# Reading a Nanobody Interface on a Cupin Domain-Containing Protein

## A glutamate on the loop

One glutamate dominates the first view of this site. It sits on a target loop, and side chains from two binding loops and the framework of the binder gather around it. The target is a cupin domain-containing protein from *Niallia taxi*; cupins are a large family named for their barrel-shaped fold. The binder is a nanobody, a single antibody domain that binds mainly through three loops, CDR1, CDR2 and CDR3. Every structure and every effect on binding described here is calculated, and none has been measured in a laboratory.

Target sequence: MLNIKELLKVTPINGRKYCEFLRENSMSLGIYTLGEKDLDEQLPHSEDEVYIILEGEALINIDGENKAVKEGDVIFVPAFTPHFFTRINGIFKTLVIFSPAEYTNQK

Starting design: EVQLQASGGGLVQAGGSLRLSCAASRSNYKRIRRGWYRQAPGKQRELVASIYDDGSTLYPDSVKGRFAISRDNAENTVYLQMNSLKPEDTAVYYCNTAVSLALQFWGQGTQVTVSS

Folding the sequences together gives this model.
Amino acid sequence: MLNIKELLKVTPINGRKYCEFLRENSMSLGIYTLGEKDLDEQLPHSEDEVYIILEGEALINIDGENKAVKEGDVIFVPAFTPHFFTRINGIFKTLVIFSPAEYTNQK
Amino acid sequence: EVQLQASGGGLVQAGGSLRLSCAASRSNYKRIRRGWYRQAPGKQRELVASIYDDGSTLYPDSVKGRFAISRDNAENTVYLQMNSLKPEDTAVYYCNTAVSLALQFWGQGTQVTVSS
């Protein structure tokens, strides 16, 4: 059993902003952390994904359209949809859920 | 497993140029991003340049206009052309191939030192 408050203590190491903490065939979960000066370089994922914002505020650009997001917001992004976070205020942390598990469809 | 080999670092005077190279083993991943990062002593590793499969690029403001990432798909190699180098560009430079948020591969670093 895992605890969100404990997972929020995970910090980026050596430029690694994403920490996967659960992986099954049907899904994977991780914590994605961005600071104010980070550029979000992510590729469109080959799997459907849900963000649950745990800390901070940002804009999410989904397929060219910006939307403000903050703690408590839930965002669905379909597979292969270009998206990135920008305009980060302070430290931004989000739970990320992939179904199926991230990069399953990359091959 | 993607294996990455970075080269081209060295000592250069301020205002000078260097070109870094990063050869990668071939893989069967459908979409990847290649990039360069750097880490100075006591600082966090930071993005320097990214290049995506469609050829688009991404740079932080600190290097925009001075650095250029490019690739040679036949040689599976990415390059970083660094111009107008400043002492603050001194760092270990790392190349990277990213498949996803979780699945990324890193090369060994190459030192770039810019003297005043």
């Amino acid at each position: 059993m895992l605890n969100i408050k404990e997972l929020l203590k995970v910090t980026p190491i050596n430029g690694r902003k994403y920490c996967e903490f659960l992986r099954e065939n049907s899904m994977s979960l991780g914590i994605y952390t961005l600071g104010e000066k980070d550029l979000d370089e992510q590729l469109p994922h080959s799997e459907d994904e849900v963000y649950i914002i745990l800390e901070g505020e940002a804009l999410i650009n989904i397929d060219g359209e910006n939307k403000a997001v903050k703690e408590g917001d839930v965002i669905f992004v379909p597979a292969f949809t270009p998206h990135f976070f920008t305009r980060i205020n302070g430290i931004f942390k989000t739970l990320v859920i992939f179904s199926p598990a991230e990069y399953t469809n990359q091959k | 497993e993607v294996q990455l080999q970075a080269s081209g670092g060295g000592l250069v005077q301020a205002g000078g140029s260097l070109r870094l190279s990063c050869a990668a083993s071939r893989s069967n991943y459908k979409r990847i991003r290649r990039g360069w990062y750097r880490q100075a002593p006591g600082k966090q590793r930071e993005l320097v340049a990214s290049i995506y499969d469609d050829g688009s690029t991404l740079y932080p403001d600190s290097v925009k206009g001075r650095f250029a990432i490019s690739r040679d798909n036949a040689e599976n190699t990415v390059y970083l052309q660094m111009n107008s180098l400043k002492p603050e560009d001194t760092a270990v430079y790392y190349c990277n191939t990213a498949v996803s948020l979780a699945l990324q591969f890193w090369g060994q670093g190459t030192q770039v030192t810019v003297s005043s």

Residues are numbered sequentially along each chain, not by an antibody scheme. The glutamate is the target's E41. In the starting model, the binder's R33, Y37, S50 and Y52 all hydrogen-bond to it, and L47 and L58 pack against it. Elsewhere, CDR1 runs along the target's Q106 and K107, while CDR3 reaches Y18, Y32 and E102.

## CDR1 beside the E41 loop

The first candidate makes three changes: R31D and R33Y in CDR1, and A98V at the base of CDR3. Together they are predicted to impair binding strongly, so the starting design remains the best design so far. R33 had formed a salt bridge with the target's E41, and the backbone of R31 had hydrogen-bonded to Q106. The model of the candidate has no trustworthy placement. Losing two positive charges near an acidic residue may contribute, but the three changes cannot be separated.

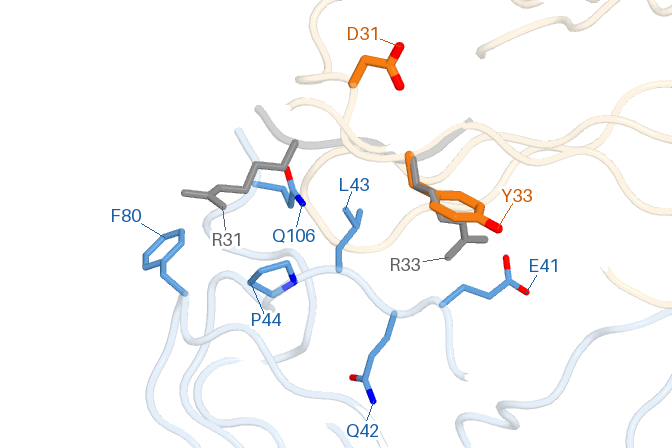
The changes R33Y and R31D, with the old side chains in gray, the new ones in orange and target residues E41, Q42, L43, P44, F80 and Q106 in blue. Each close-up shows one of several predicted models, with close polar atoms joined by dashes; the discussion ignores those that don't recur across predictions.

## The CDR3 tip and the target strands

The next candidate carries S56T in CDR2 with S100A and L101K in CDR3. This set is predicted to improve binding and becomes the best design so far. L101 had packed among the target's Y18, Y32, H45 and F98. K101 keeps the two tyrosines, hydrogen-bonds to Q42 and Y51, and forms a salt bridge with E49. A100 gives up a hydrogen bond to E102 but still packs there, and residue 56 has no steady contact either way. The new charge pairing is a likely contributor, though not an isolated one.

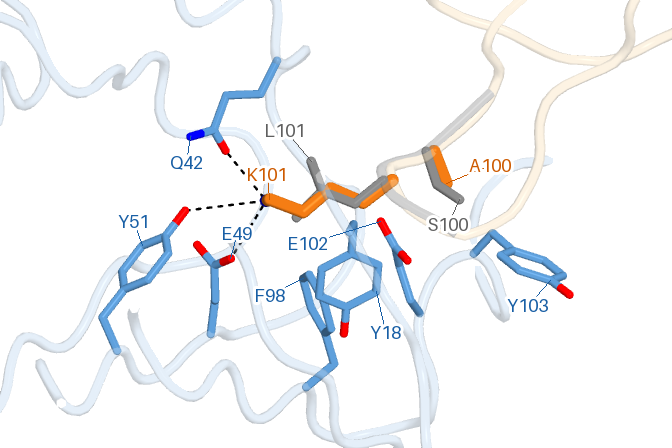
The changes L101K and S100A near target residues Y18, Q42, E49, Y51, F98, E102 and Y103.

S50I in CDR2 and A102S in CDR3 come next. The pair is predicted to improve binding, and both are carried forward. S50 had hydrogen-bonded to the target's E41; I50 packs on it instead. S102 keeps the contacts of A102 with Y18, E20 and E102 and adds side-chain hydrogen bonds to both glutamates. R33 loses its salt bridge with E41, while K30 gains a hydrogen bond to the backbone of N105. The added polar contacts of S102 may help, but the credit is shared.

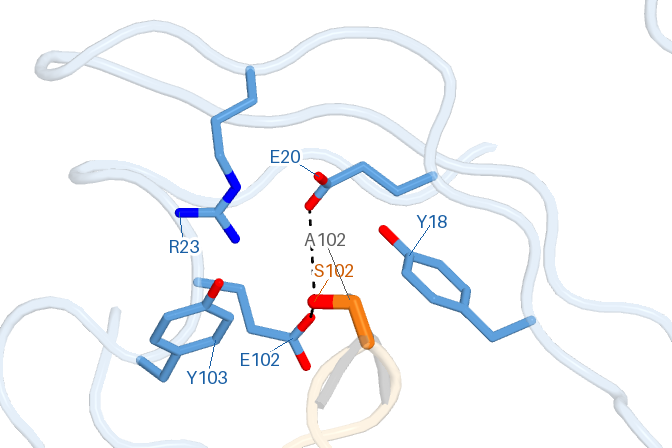
The change A102S near target residues Y18, E20, R23, E102 and Y103.

A single change, V99S in CDR3, makes the following candidate. It is predicted to impair binding strongly and is not kept. V99 packs on the target's Q106 and hydrogen-bonds to it through its backbone; with S99, the model no longer finds a dependable pose. Serine is smaller and more polar than valine, so lost nonpolar packing is a plausible cause.

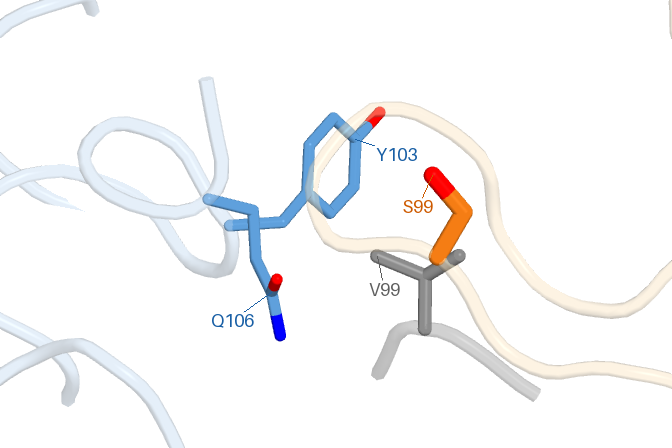
The change V99S, laid onto the earlier design's pose, near target residues Y103 and Q106.

## CDR2 and CDR1 around E41

Another single change, I50V, trims a CDR2 side chain. It is predicted to improve binding, and V50 enters the best design so far. Both residues pack on the target's E41, but with V50 the framework residue L47 packs there too. The slightly smaller nonpolar side chain may leave more room for its neighbor.

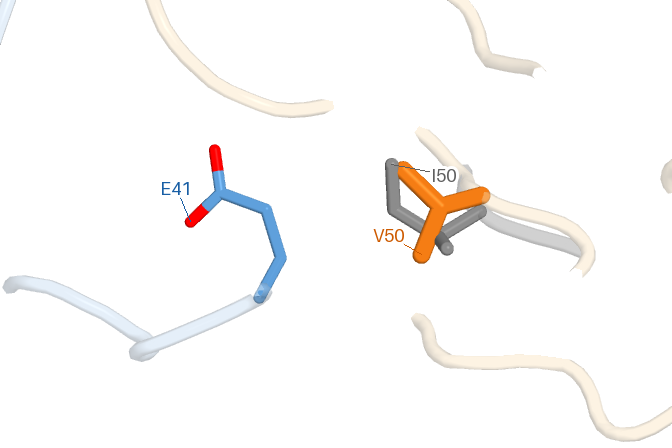
The change I50V near target residue E41.

R31Y and I32L in CDR1 are then combined with K101T in CDR3. Binding is predicted to be strongly impaired, and the best design so far stands. K101 had its salt bridge with the target's E49, and R31 had packed on F80; I32 had only slight contact with L43. No reliable arrangement replaces them. Threonine cannot supply the lysine's positive charge, which may matter here, but no single change can be blamed.

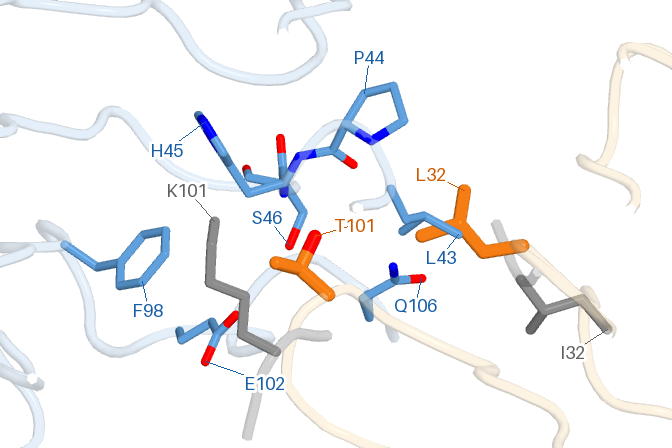
The changes K101T and I32L, laid onto the earlier design's pose, near target residues L43, P44, H45, S46, F98, E102 and Q106.

The next candidate joins R33K in CDR1 to Y52H and L58F in CDR2. The three are predicted to impair binding strongly and are dropped. K33 still hydrogen-bonds to the backbone of the target's E41 but no longer packs on that residue. H52 loses its hydrogen bond to E41, and F58 loses L39. Farther off, Y37 releases E41 as well. Lysine keeps the charge of arginine, so charge alone does not explain the result; a poorer fit around E41 is one possibility.

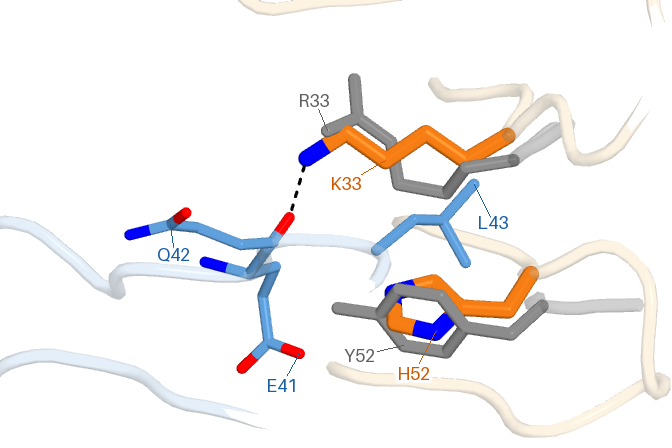
The changes R33K and Y52H near target residues E41, Q42 and L43.

N28S and R33H in CDR1 and Y52L in CDR2 form another triple. Again binding is predicted to be strongly impaired, with nothing carried forward. R33 and Y52 had both hydrogen-bonded to the backbone of the target's E41, whereas N28 had hardly met Q106. The candidate's pose is too uncertain to read. Leucine cannot make the side-chain hydrogen bond of tyrosine, a possible part of the loss.

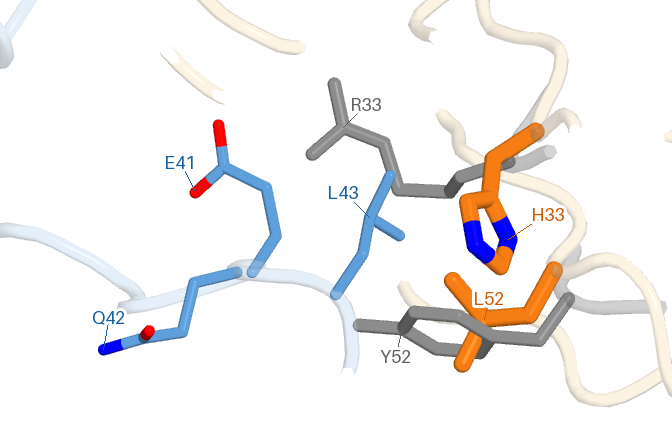
The changes R33H and Y52L near target residues E41, Q42 and L43.

## The E102 segment and the loops nearby

Three neighboring CDR3 changes follow: A100Y, S102G and L103I. Their combination is predicted to impair binding strongly, leaving the best design so far as it was. A100 had packed on the target's E102 and Y103, S102 had hydrogen-bonded to E20 and E102, and L103 had packed on Y103. None of this survives in a confident model. Tyrosine is far bulkier than alanine and glycine has no side chain to hydrogen-bond, so either could contribute.

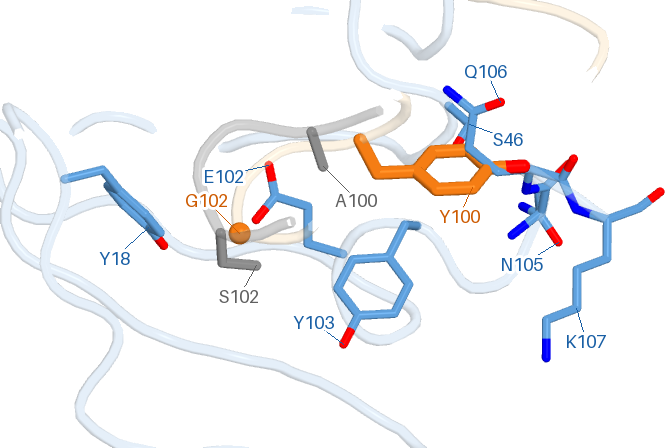
The changes S102G and A100Y, laid onto the earlier design's pose, near target residues Y18, S46, E102, Y103, N105, Q106 and K107.

R31Y returns, this time with Y52R in CDR2. The pair is predicted to impair binding strongly and is set aside. Y31 still packs on the target's F80 and adds Q106, but R52 keeps L43 while losing the hydrogen bond to E41. K30 also loses N105, and Q39 loses N14. These losses point the right way, yet they do not clearly account for so large a drop.

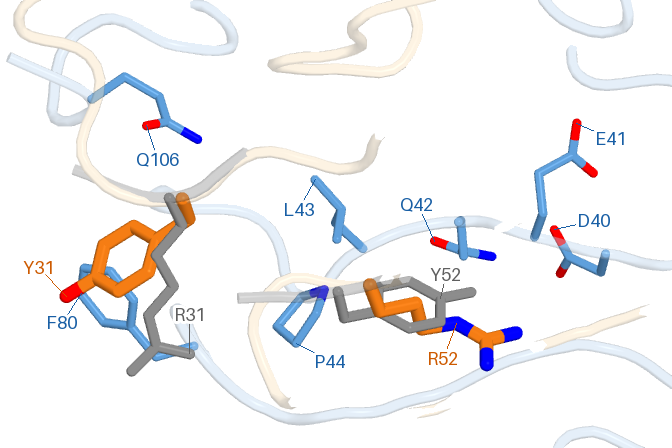
The changes R31Y and Y52R near target residues D40, E41, Q42, L43, P44, F80 and Q106.

Y29L in CDR1 and L58M in CDR2 make up the next candidate. It is predicted to impair binding, plainly rather than severely, and the best design so far is retained. M58 packs on the target's L39 and E41 just as L58 did. The visible damage is in CDR1, where K30 loses its contacts with N105 and its packing and paired backbone hydrogen bonding with Q106. Replacing an aromatic side chain at 29 may disturb the loop, although Y29 itself had little contact.

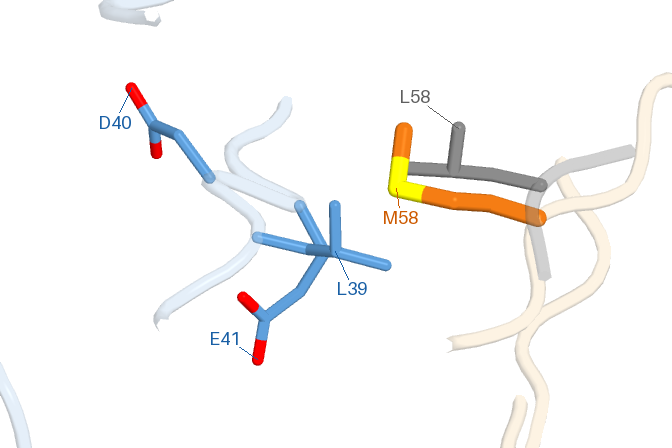
The change L58M near target residues L39, D40 and E41.

Y52F is tried alone. It is predicted to leave binding about unchanged, and the best design so far keeps Y52. F52 lacks the hydrogen bond to the backbone of the target's E41 but packs on both E41 and L43. The retained aromatic ring probably offsets the lost polar contact.

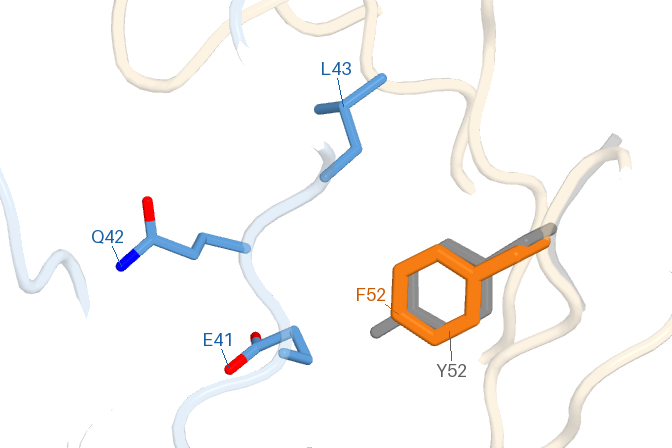
The change Y52F near target residues E41, Q42 and L43.

## CDR1 along the target's C-terminal segment

N28Q and K30Q in CDR1 now accompany K101A in CDR3. This candidate is predicted to impair binding strongly and is not adopted. K30 had hydrogen-bonded to the backbone of the target's N105 and packed on Q106 and K107, and K101 had paired with E49. The resulting pose cannot be trusted. Both lysines lose their charge, and alanine is also much shorter, which may explain part of the effect.

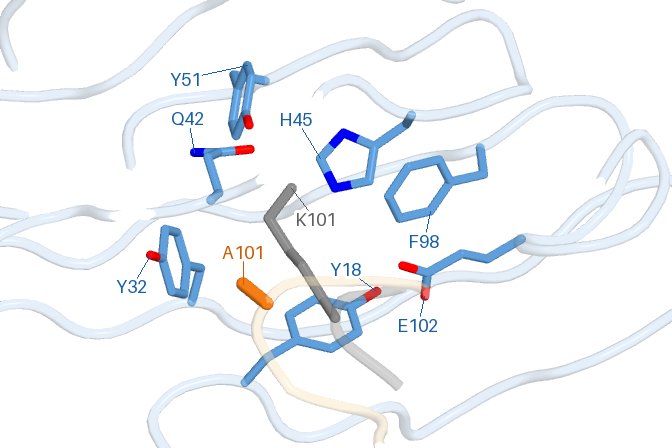
The change K101A near target residues Y18, Y32, Q42, H45, Y51, F98 and E102.

Next come N28P and Y29N, side by side in CDR1. Binding is predicted to be strongly impaired, and neither is kept. The two residues had only slight contact with the target's Q106, but their neighbor K30 loses its hydrogen bonds to N105 and Q106. Proline restricts the backbone, so an indirect effect on the loop is plausible.

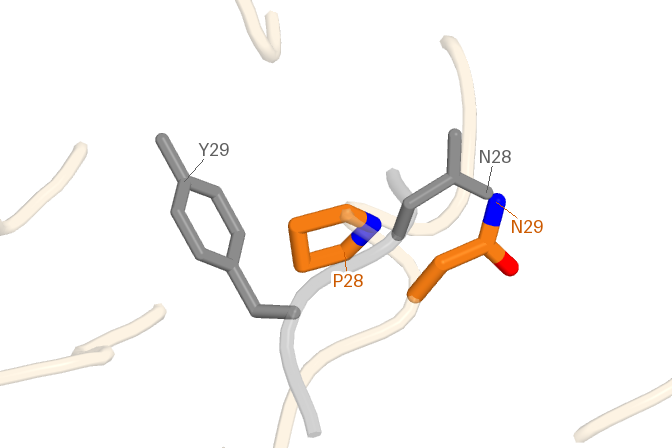
The changes Y29N and N28P, with the old binder laid onto the new pose and no target residue close enough to be drawn.

R31K in CDR1, Y52F in CDR2 and A98V in CDR3 are then tested together. The trio is predicted to impair binding strongly, and the best design so far is untouched. K31 keeps its backbone hydrogen bond to the target's Q106 but loses F80, while V98 meets L43 as slightly as A98 did. F52 packs on E41 but not L43. Since Y52F alone had almost no predicted effect, the drop probably involves the other changes or their combination.

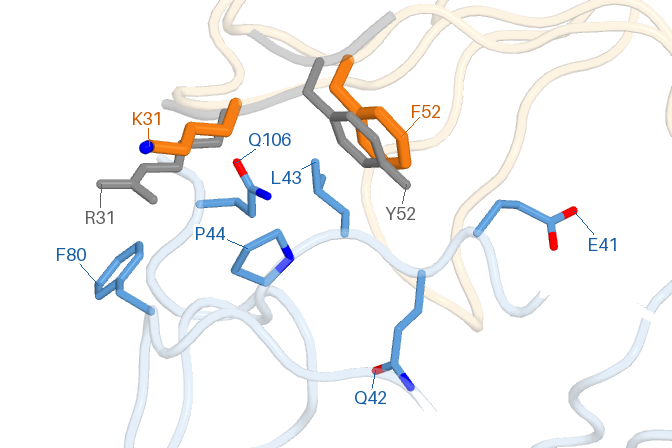
The changes R31K and Y52F near target residues E41, Q42, L43, P44, F80 and Q106.

## CDR3 and CDR1 at the two ends of the site

V50S in CDR2 joins K101L and S102A in CDR3. Together they are predicted to impair binding strongly and are rejected. S50 hydrogen-bonds to the target's E41, and R33 regains its salt bridge there. On the other side, L101 packs on Y18, Y32 and F98 but loses E49, Q42 and Y51, and A102 loses its side-chain hydrogen bonds to E20 and E102. The gains at E41 seem not to repay the polar losses in CDR3.

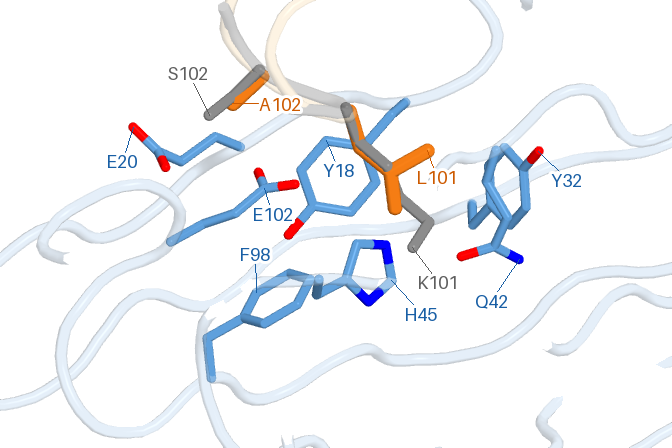
The changes K101L and S102A near target residues Y18, E20, Y32, Q42, H45, F98 and E102.

K30N stands alone in the next candidate. It is predicted to impair binding, so K30 stays. N30 shifts its backbone pairing from the target's Q106 to K107, hydrogen-bonds to the backbone of K107 and packs there, but gives up N105 and Q106. Asparagine is shorter and uncharged, and it may not span the same stretch.

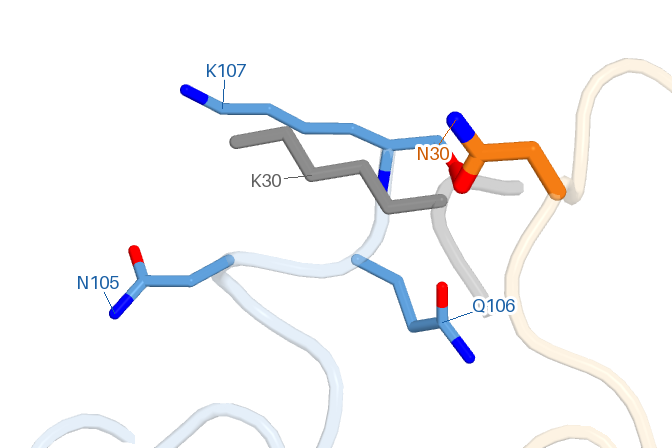
The change K30N near target residues N105, Q106 and K107.

Y29I and R33K in CDR1 appear with Y59F in CDR2. The combination is predicted to impair binding strongly, and the best design so far remains. Y29 and Y59 had only slight contact with the target's Q106 and L39, whereas R33 had packed on E41 and L43. No dependable pose shows what replaces these contacts, so the cause stays open.

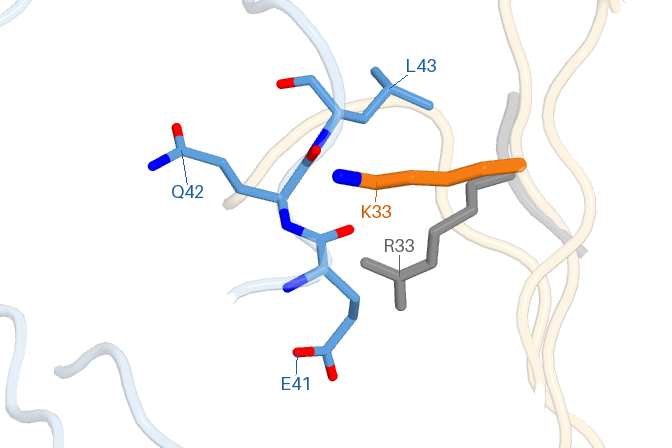
The change R33K, laid onto the earlier design's pose, near target residues E41, Q42 and L43.

K30N is also combined with Y52S in CDR2 and K101E in CDR3. This candidate is predicted to impair binding strongly and is not carried forward. K101 had formed its salt bridge with the target's E49; the model with E101 gives no credible placement. A negative side chain should repel E49, a likely contributor, while K30N is already unfavorable alone.

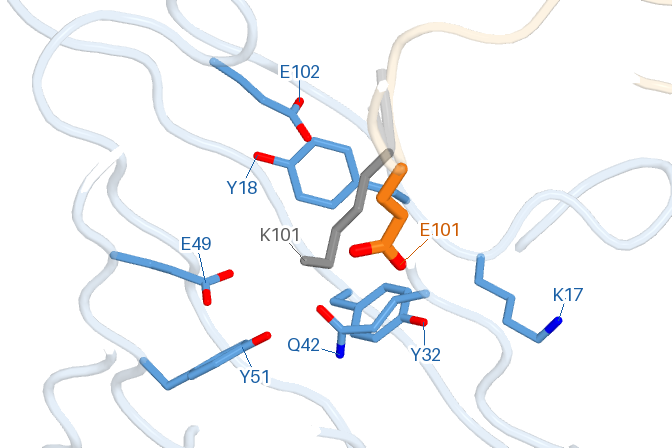
The change K101E, laid onto the earlier design's pose, near target residues K17, Y18, Y32, Q42, E49, Y51 and E102.

## What this target wants from a binder

The overall best is the design that gained I50V. It differs from the start by S50V, S56T, S100A, L101K and A102S, and is predicted to bind far better.

Final design: EVQLQASGGGLVQAGGSLRLSCAASRSNYKRIRRGWYRQAPGKQRELVAVIYDDGTTLYPDSVKGRFAISRDNAENTVYLQMNSLKPEDTAVYYCNTAVAKSLQFWGQGTQVTVSS

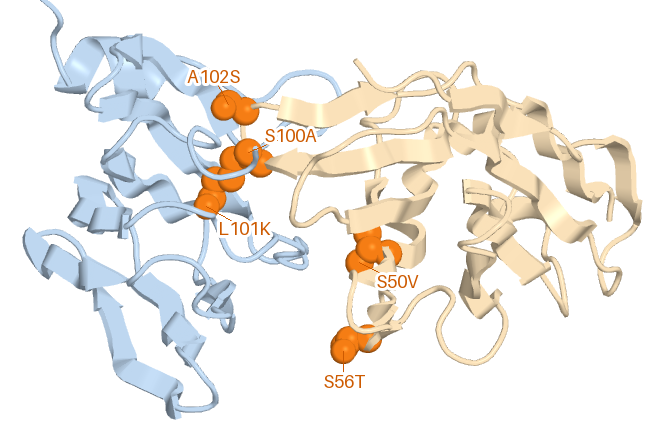
The whole final complex, with the target in pale blue, the binder in pale orange and the side chains that differ from the start as orange spheres.

In CDR3, the predictions favor a long, positive side chain at 101, facing the target's E49, Q42 and Y51. Leucine, threonine, alanine and glutamate there all appear in weaker candidates, though always with other changes. A small polar serine at 102 suits E20 and E102, again without isolated proof. Position 99 gives clearer advice: keep valine against Q106 and avoid serine.

Around E41, a compact nonpolar residue suits position 50, with valine predicted to beat isoleucine directly. An aromatic residue suits 52, where phenylalanine alone is tolerated. Arginine is the safest choice at 33, since tyrosine, histidine and even lysine occur only in weakened candidates, but none was tried alone.

Along N105 and Q106, K30 is worth keeping: asparagine is unfavorable by itself. Changes at 28, 29 and 31 also accompany losses, so this loop is best altered cautiously, one residue at a time.